# Antibody Fv variants against ribosomal protein bS20

The target is bacterial small ribosomal subunit protein bS20, whose residues are written without a prefix: MAHHKSAIKRIRTSEAARLRNRNNRSRMKTALKKWRDLIEEGKLEEAKLAFPKLMSHIMSLPAKGTLKKQTASRKISRLAVELQKAFASAQSQPTA

The starting Fv, with heavy (H:) and light (L:) chains each numbered sequentially: VH: EVQLVESGGGLVQPKGSLKLSCAASGFDFSDRQMNWVRQAPGKGLEWVARIGNKPQNYVTYYADSVKDRFTISRDDSQSMLYLQMNNLKTEDTAMYYCVRGSFAYWGQGTSVTVSS VL: DIQMTQSPASLSASVGETVTITCRASGNIKDQLAWFQQKQGKSPQLLVYNADFLEDGVPSRFSGSGSGTQYSLKINSLQPEDFGSYYCQHNDLITATFGGGTKLEIK

This is the structural model for those sequences.
Amino acid sequence: MAHHKSAIKRIRTSEAARLRNRNNRSRMKTALKKWRDLIEEGKLEEAKLAFPKLMSHIMSLPAKGTLKKQTASRKISRLAVELQKAFASAQSQPTA
Amino acid sequence: EVQLVESGGGLVQPKGSLKLSCAASGFDFSDRQMNWVRQAPGKGLEWVARIGNKPQNYVTYYADSVKDRFTISRDDSQSMLYLQMNNLKTEDTAMYYCVRGSFAYWGQGTSVTVSS
Amino acid sequence: DIQMTQSPASLSASVGETVTITCRASGNIKDQLAWFQQKQGKSPQLLVYNADFLEDGVPSRFSGSGSGTQYSLKINSLQPEDFGSYYCQHNDLITATFGGGTKLEIK
Repeated sequence: MAHHKSAIKRIRTSEAARLRNRNNRSRMKTALKKWRDLIEEGKLEEAKLAFPKLMSHIMSLPAKGTLKKQTASRKISRLAVELQKAFASAQSQPTA
Repeated sequence: EVQLVESGGGLVQPKGSLKLSCAASGFDFSDRQMNWVRQAPGKGLEWVARIGNKPQNYVTYYADSVKDRFTISRDDSQSMLYLQMNNLKTEDTAMYYCVRGSFAYWGQGTSVTVSS
Repeated sequence: DIQMTQSPASLSASVGETVTITCRASGNIKDQLAWFQQKQGKSPQLLVYNADFLEDGVPSRFSGSGSGTQYSLKINSLQPEDFGSYYCQHNDLITATFGGGTKLEIK
């Protein structure tokens, strides 16, 4: 029966997909952590400059099968709100 | 490894004062906002105060329940966070936690009991 | 000021069940909502931030959802280590407000 070769190929393809998705999630978490550290450190202009690259990274994940498109879009929107609130909070603070 | 270690808790009478300390290590303390959060025995969490870092001009914010009685402060050269508590009331009895600005890192807490 | 109303106050469930805890804000908090777990005798631990971002190291059986004034934490396939207290929190980078908490007990 020819099923053994087809089954072996499907197993290898499925394992490659699992590893790729794990690596993509790990890279996303690392990039997100670095970006959120900028917010907490008050480095808001650096966070603003880094945001387009973070967005592009997250939006590439649906095509790689790592996230659903709807989930990626929602996460981007929420990070944009976080950035906007950080700038608004900084503008309301006293300056020397 | 991030560490936050609170101290200075104890038993104090109503209208008394107490100063809590939090020693920070494992990160650049001067770059981070800091908070105090408390939890009365058997009760939920209550945010108490926040202090910004140097770029934020060390701005402070307080919960209404402690405003004008508590003062949050910091010493970046010693990596220390403080909470000066004055005019203490029985409802201030709680475990007090030192918390980093993202709320991802919490100390183990120091216990304050305000009782006659 | 924003008030956070959390429900239920307590919940009994068995290992393997799926539970949902809800949190209602008195006004639109624009997804600035976090979830915390506190095991008895321990400090709280962050689970979820910005409504649906899972903190690093938190198991994928936890998920957050919601928008505007209504938010939920879902725990799929409960494990023994999941029993404890859960708190929602609104943090607008000026002040913070916790919900009243939900005690999750083993049935």

All structures here are computed models, and the binding outcomes are predictions drawn from them, not measurements.

## The acidic patch and the L32/L79 surface

H:N53->R, in CDR-H2, is predicted to be very harmful, and the starting design remains the running best. The asparagine hydrogen-bonds to the backbone of E41. Arginine might seem a natural neighbour for a glutamate, but this variant yields no reliable pose. A backbone contact at short range probably suits the smaller side chain.

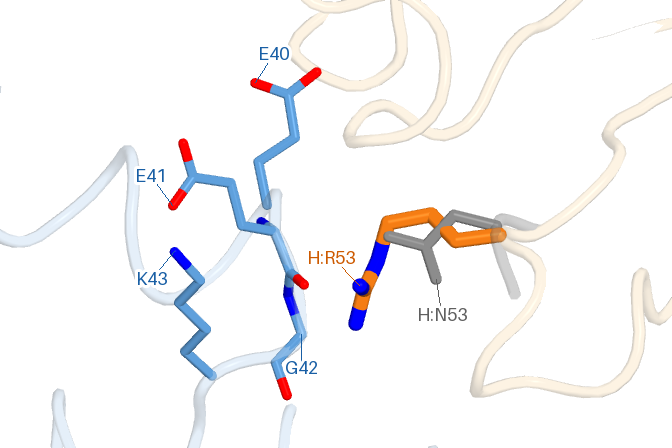
H:N53->R overlaid on the earlier pose near E40, E41, G42 and K43, with the old side chain gray, the new one orange and target residues blue. Throughout, dashed lines are the polar contacts of just the one model drawn; the text counts only contacts that most of the models share.

With H:R32->E + L:D56->T, the modelled interaction gets much weaker. H:R32 in CDR-H1 forms salt bridges with D37, E40 and E41, whereas L:D56 in CDR-L2 only grazes K29. The variant cannot be placed with confidence. Putting a negative charge against that acidic patch is the likelier cause, although the replacements are not tested separately.

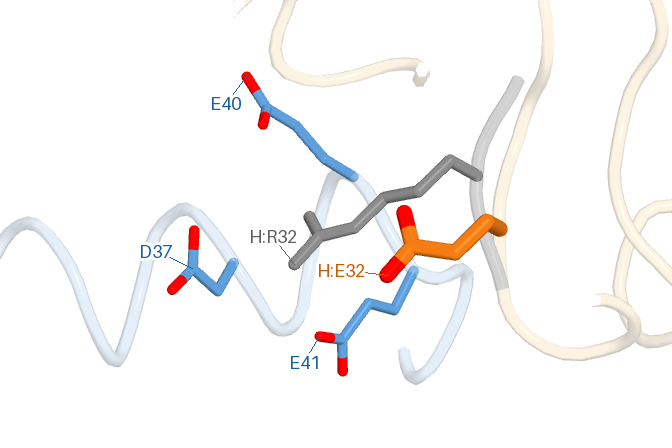
H:R32->E beside D37, E40 and E41.

L:I29->V + L:F53->M is far inferior by the score and is dropped. L:I29 in CDR-L1 hydrogen-bonds to K85 through its backbone, which valine could also do. L:F53 in CDR-L2 lies against L32, K75 and L79, and flexible methionine may be a poor substitute for its flat ring. With no dependable pose, neither replacement can be singled out.

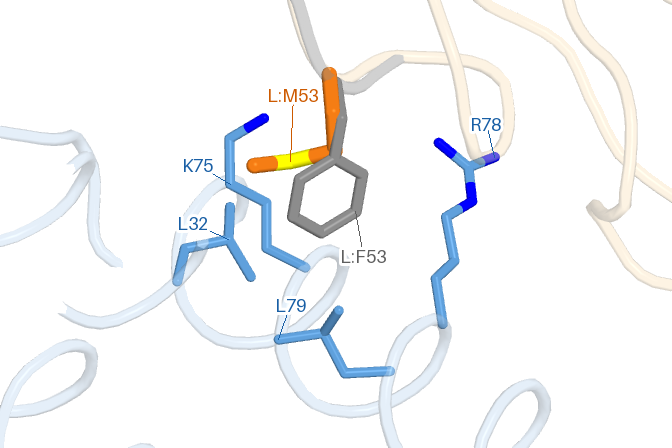
L:F53->M overlaid on the earlier pose near L32, K75, R78 and L79.

## The heavy-chain loops and the R78 region

H:S102->R + L:A51->V is predicted to be helpful and becomes the running best. In CDR-H3, the serine reaches E40 through a backbone hydrogen bond, while the arginine packs against E40 and forms a salt bridge with it, at the price of sitting near the positive R36. In CDR-L2, valine turns a glancing contact with R78 into real packing. Either change could account for the gain.

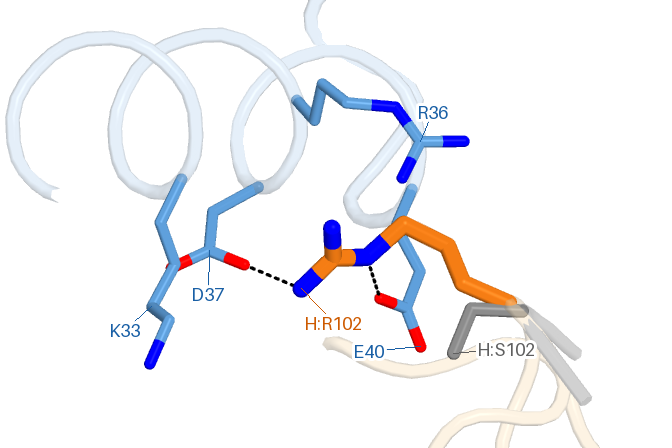
H:S102->R with K33, R36, D37 and E40.

The modelled interaction gets stronger with H:P55->I, which is carried forward. This CDR-H2 proline hardly reaches E41, but isoleucine rests against G42 and K43 in the adjoining target loop. Glycine leaves the backbone exposed and lysine has a long aliphatic stem, so added nonpolar contact is a plausible explanation. Removing proline may also relax the binder's loop.

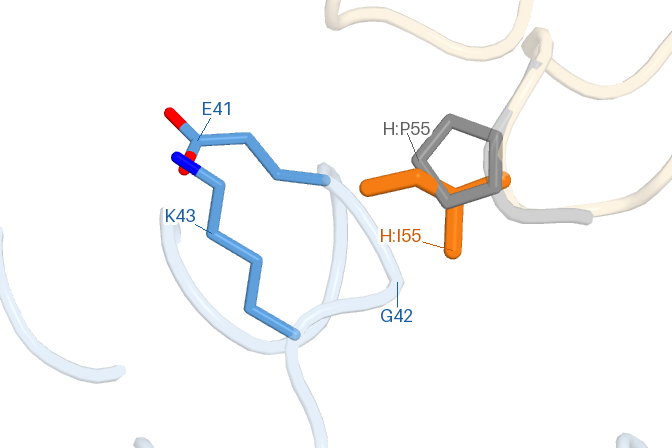
H:P55->I with E41, G42 and K43.

L:D31->E + L:D52->Y is predicted to do severe harm. These aspartates, in CDR-L1 and CDR-L2, both form salt bridges with R78, and L:D52 also pairs with K75. Glutamate keeps the charge with a longer reach, while tyrosine removes it and adds bulk. No trustworthy pose emerges, so a disrupted fit to this basic patch remains an inference.

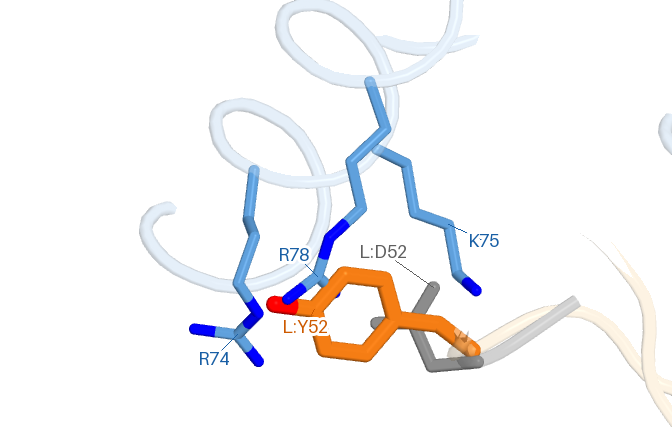
L:D52->Y overlaid on the earlier pose near R74, K75 and R78.

## Around K85 and the charged patches

L:K30->G + L:L93->H is superior by the score and takes over as the running best. Position L:30 in CDR-L1 only skims the target with either residue, though glycine removes a positive charge near K85. In CDR-L3, leucine packs against A86; histidine keeps that contact, adds K85 and hydrogen-bonds to the E82 backbone. L:Q32 also gains contacts with V81 and the R78 backbone. The light chain appears better seated on this helix, but the credit cannot be divided.

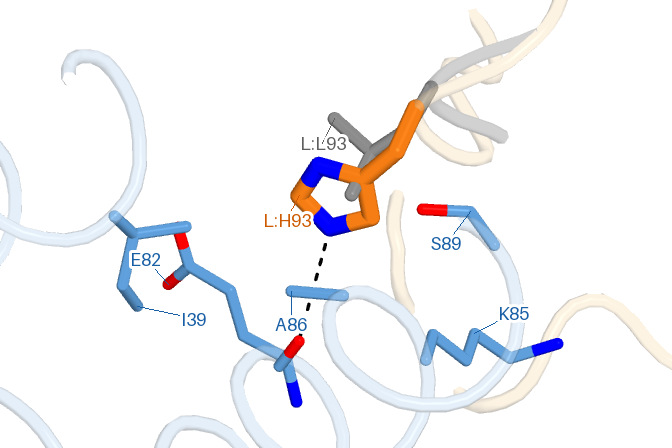
L:L93->H with E82, K85, A86 and S89.

For H:R32->S + L:D52->K, the modelled interaction weakens sharply and no convincing pose is found. Serine gives up the salt bridges to D37, E40 and E41, and lysine puts a positive charge where aspartate paired with K75 and R78. Each chain loses charge complementarity, and either loss might be enough.

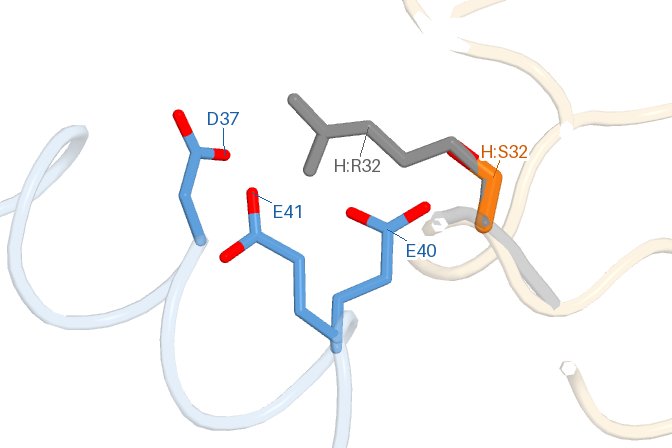
H:R32->S overlaid on the earlier pose near D37, E40 and E41.

H:R102->S + L:Q32->D comes out far inferior by the score. H:R102, which in the running best bridges to both D37 and E40, gives way to a serine that scarcely meets E40. In CDR-L1, aspartate gains a salt bridge with K85 but loses the glutamine's packing on V81 and E82 and its hydrogen bond to the R78 backbone. The bond from L:H93 to E82 also disappears. The new ion pair evidently does not offset these losses.

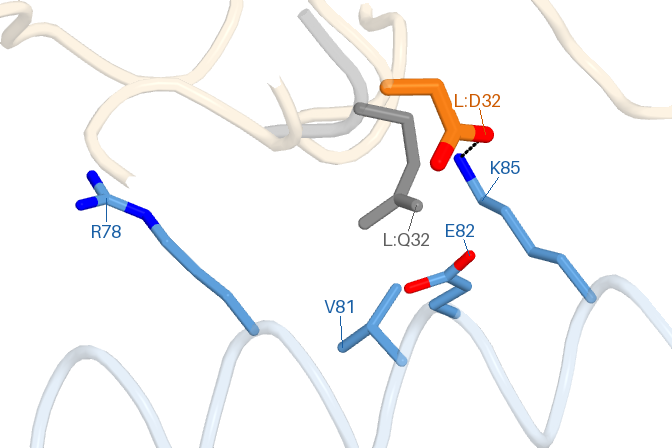
L:Q32->D with R78, V81, E82 and K85.

## Side chains at L79, Q93 and E40

L:F53->Y is predicted to be harmless, with no gain to justify keeping it. Tyrosine preserves the packing against L32, K75 and L79 and adds a hydrogen bond to the K75 backbone. The shared aromatic ring seems to matter more than the hydroxyl.

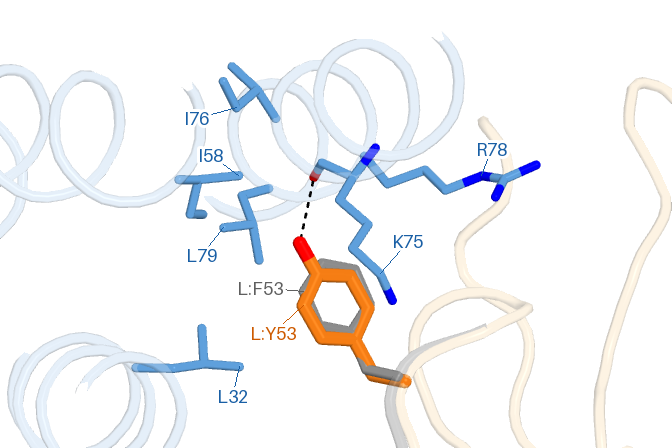
L:F53->Y with L32, K75, R78 and L79.

H:V59->Y leaves the modelled interaction about the same, so valine stays. Both side chains pack against Q93 and P94 from CDR-H2, and in the variant H:Y61 picks up a hydrogen bond to Q93. This site near the target's tail appears to have room for a ring without rewarding it.

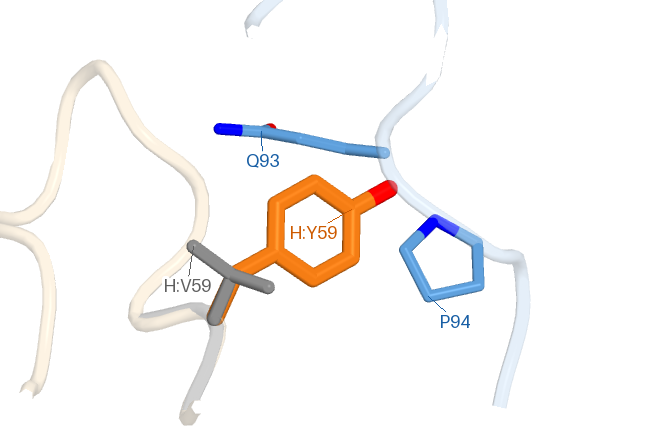
H:V59->Y with Q93 and P94.

H:Q33->R + L:H93->N is level with the running best by the score and is not adopted. The CDR-H1 glutamine hydrogen-bonds to the E40 backbone. Arginine forms a salt bridge with E40, but H:R100 loses its own, so the glutamate in effect changes partners. Asparagine only brushes K85, A86 and S89, giving up the histidine's packing and hydrogen bond. Either gains and losses cancel, or these contacts matter little.

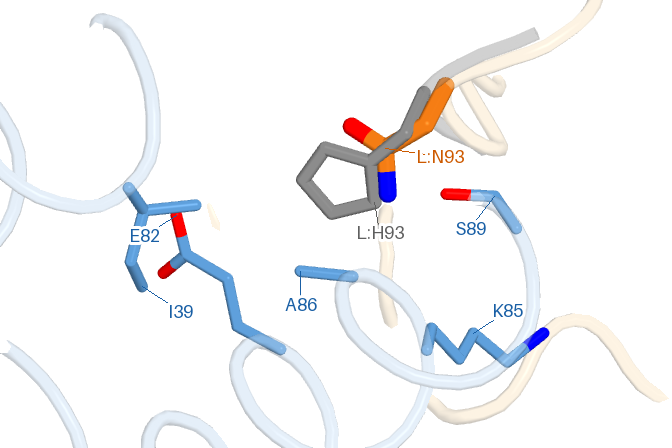
L:H93->N with E82, K85, A86 and S89.

## Contacts around R78 and E41

The reversion L:V51->A is predicted to be harmless, and the running best keeps its valine. Alanine gives up most of the packing against R78 at no apparent cost. This suggests that H:R102 supplied most of the earlier joint gain, although the background has changed since then.

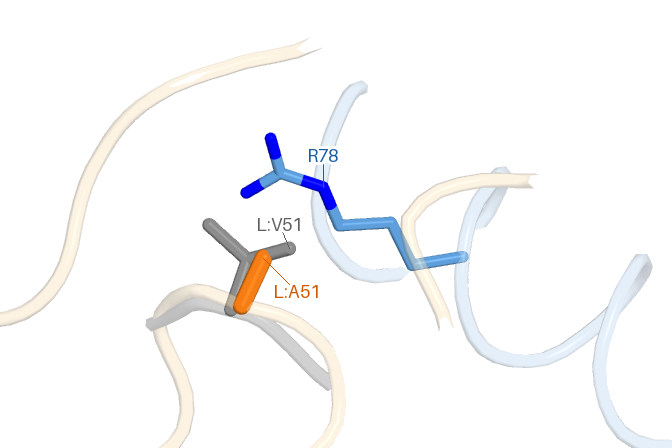
L:V51->A beside R78.

With H:D31->L + L:L54->R, the modelled interaction hardly changes, and neither replacement is kept. In CDR-H1, leucine replaces a like-charge approach to E41 with packing. In CDR-L2, L:L54 only grazes K29, and arginine makes no consistent contact. Relieving the repulsion looks attractive, but H:R100 loses its salt bridge with E40 and H:R32 its packing there, which may cancel any benefit.

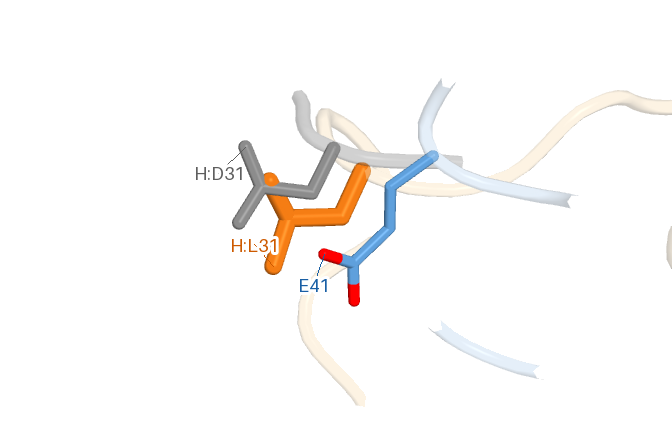
H:D31->L beside E41.

H:Q33->L + H:Y105->F is neither superior nor inferior by the score, so the running best stands. Leucine cannot make the glutamine's hydrogen bond to the E40 backbone, and position H:105 in CDR-H3 has no lasting target contact with either ring. That hydrogen bond seems dispensable, perhaps because nearby arginines already hold E40.

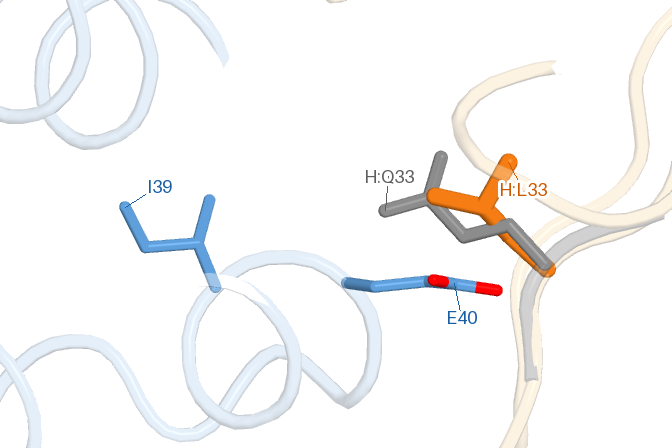
H:Q33->L with I39 and E40.

## The G42 loop and the light-chain contact surface

H:Q56->T + L:D31->V is predicted to be harmful. In CDR-H2, the shorter threonine loses most of the glutamine's contact with G42. Valine packs against R78, V81 and E82 but cannot keep the aspartate's salt bridge with R78, and L:Q32 loses its bond to that residue's backbone. Broader nonpolar contact may be a poor trade for these polar interactions, though the heavy-chain replacement could contribute too.

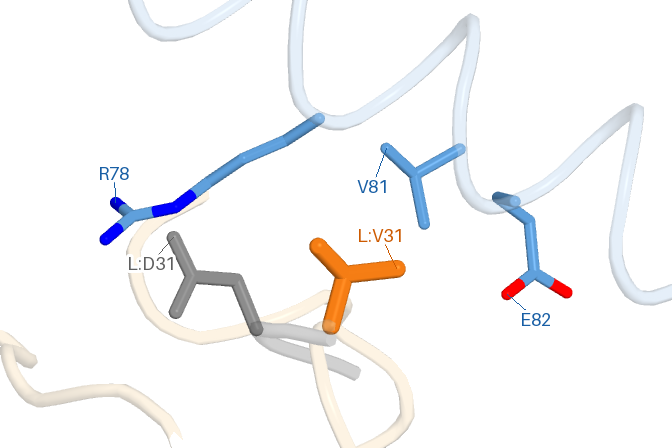
L:D31->V with R78, V81 and E82.

The modelled interaction gets much weaker with L:Y49->G + L:F53->Y. Glycine removes the framework tyrosine's packing against R36. L:Y53 now lies against K29 and L32, having left K75 and L79, and L:D52 loses its backbone hydrogen bond to K75. Because L:F53->Y alone is predicted to be harmless, the loss of L:Y49 is the likely cause. Its ring may both cover R36 and hold the neighbouring loop in position.

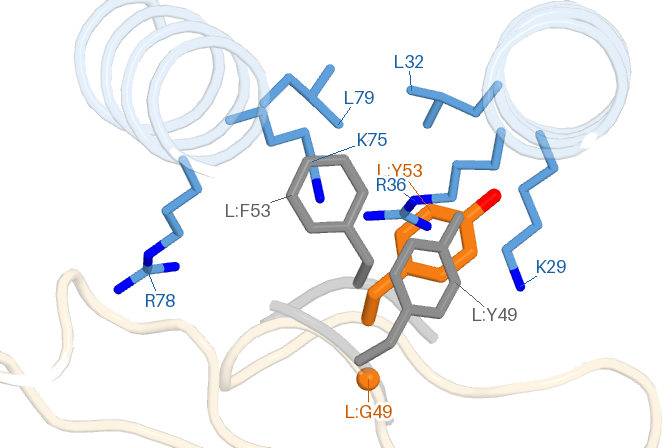
L:Y49->G + L:F53->Y with K29, L32, R36, K75, R78 and L79.

## The resulting complex

The overall best combines H:P55->I + H:S102->R + L:K30->G + L:A51->V + L:L93->H. It is far superior to the start by the score, and its interface is predicted with confidence.

Its sequence: VH: EVQLVESGGGLVQPKGSLKLSCAASGFDFSDRQMNWVRQAPGKGLEWVARIGNKIQNYVTYYADSVKDRFTISRDDSQSMLYLQMNNLKTEDTAMYYCVRGRFAYWGQGTSVTVSS VL: DIQMTQSPASLSASVGETVTITCRASGNIGDQLAWFQQKQGKSPQLLVYNVDFLEDGVPSRFSGSGSGTQYSLKINSLQPEDFGSYYCQHNDHITATFGGGTKLEIK

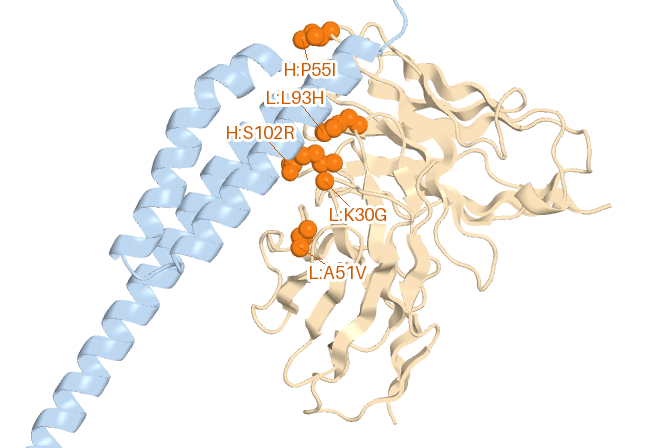
The whole final complex, with the target pale blue, the binder pale orange and side chains that differ from the start shown as orange spheres.

## What this target wants from a binder

The predictions favor opposite charges for two patches. The acidic D37, E40 and E41 are met by arginines at H:32, H:100 and H:102, while the basic K75 and R78 are met by aspartates at L:31 and L:52. Every variant that replaces H:R32, H:R102, L:D31 or L:D52 fares worse, though each carries a second replacement, so the evidence is collective.

For packing, the models favor tyrosine at L:49 against R36, phenylalanine or tyrosine at L:53 against L32, K75 and L79, and isoleucine at H:55 against G42 and K43. H:P55->I is the only gain shown by a lone replacement. Compact polar side chains appear to suit the backbone contacts at H:N53 and L:Q32. L:G30 and L:H93 are favored as a pair, without evidence that histidine itself is required. Positions H:31, H:33, H:59 and L:51 tolerate the alternatives tried.

The predictions argue against removing or reversing the paired charges, putting arginine at H:53, and stripping the ring from L:49. A new salt bridge or hydrogen bond is not enough to expect stronger binding, especially where it comes at the expense of existing contacts.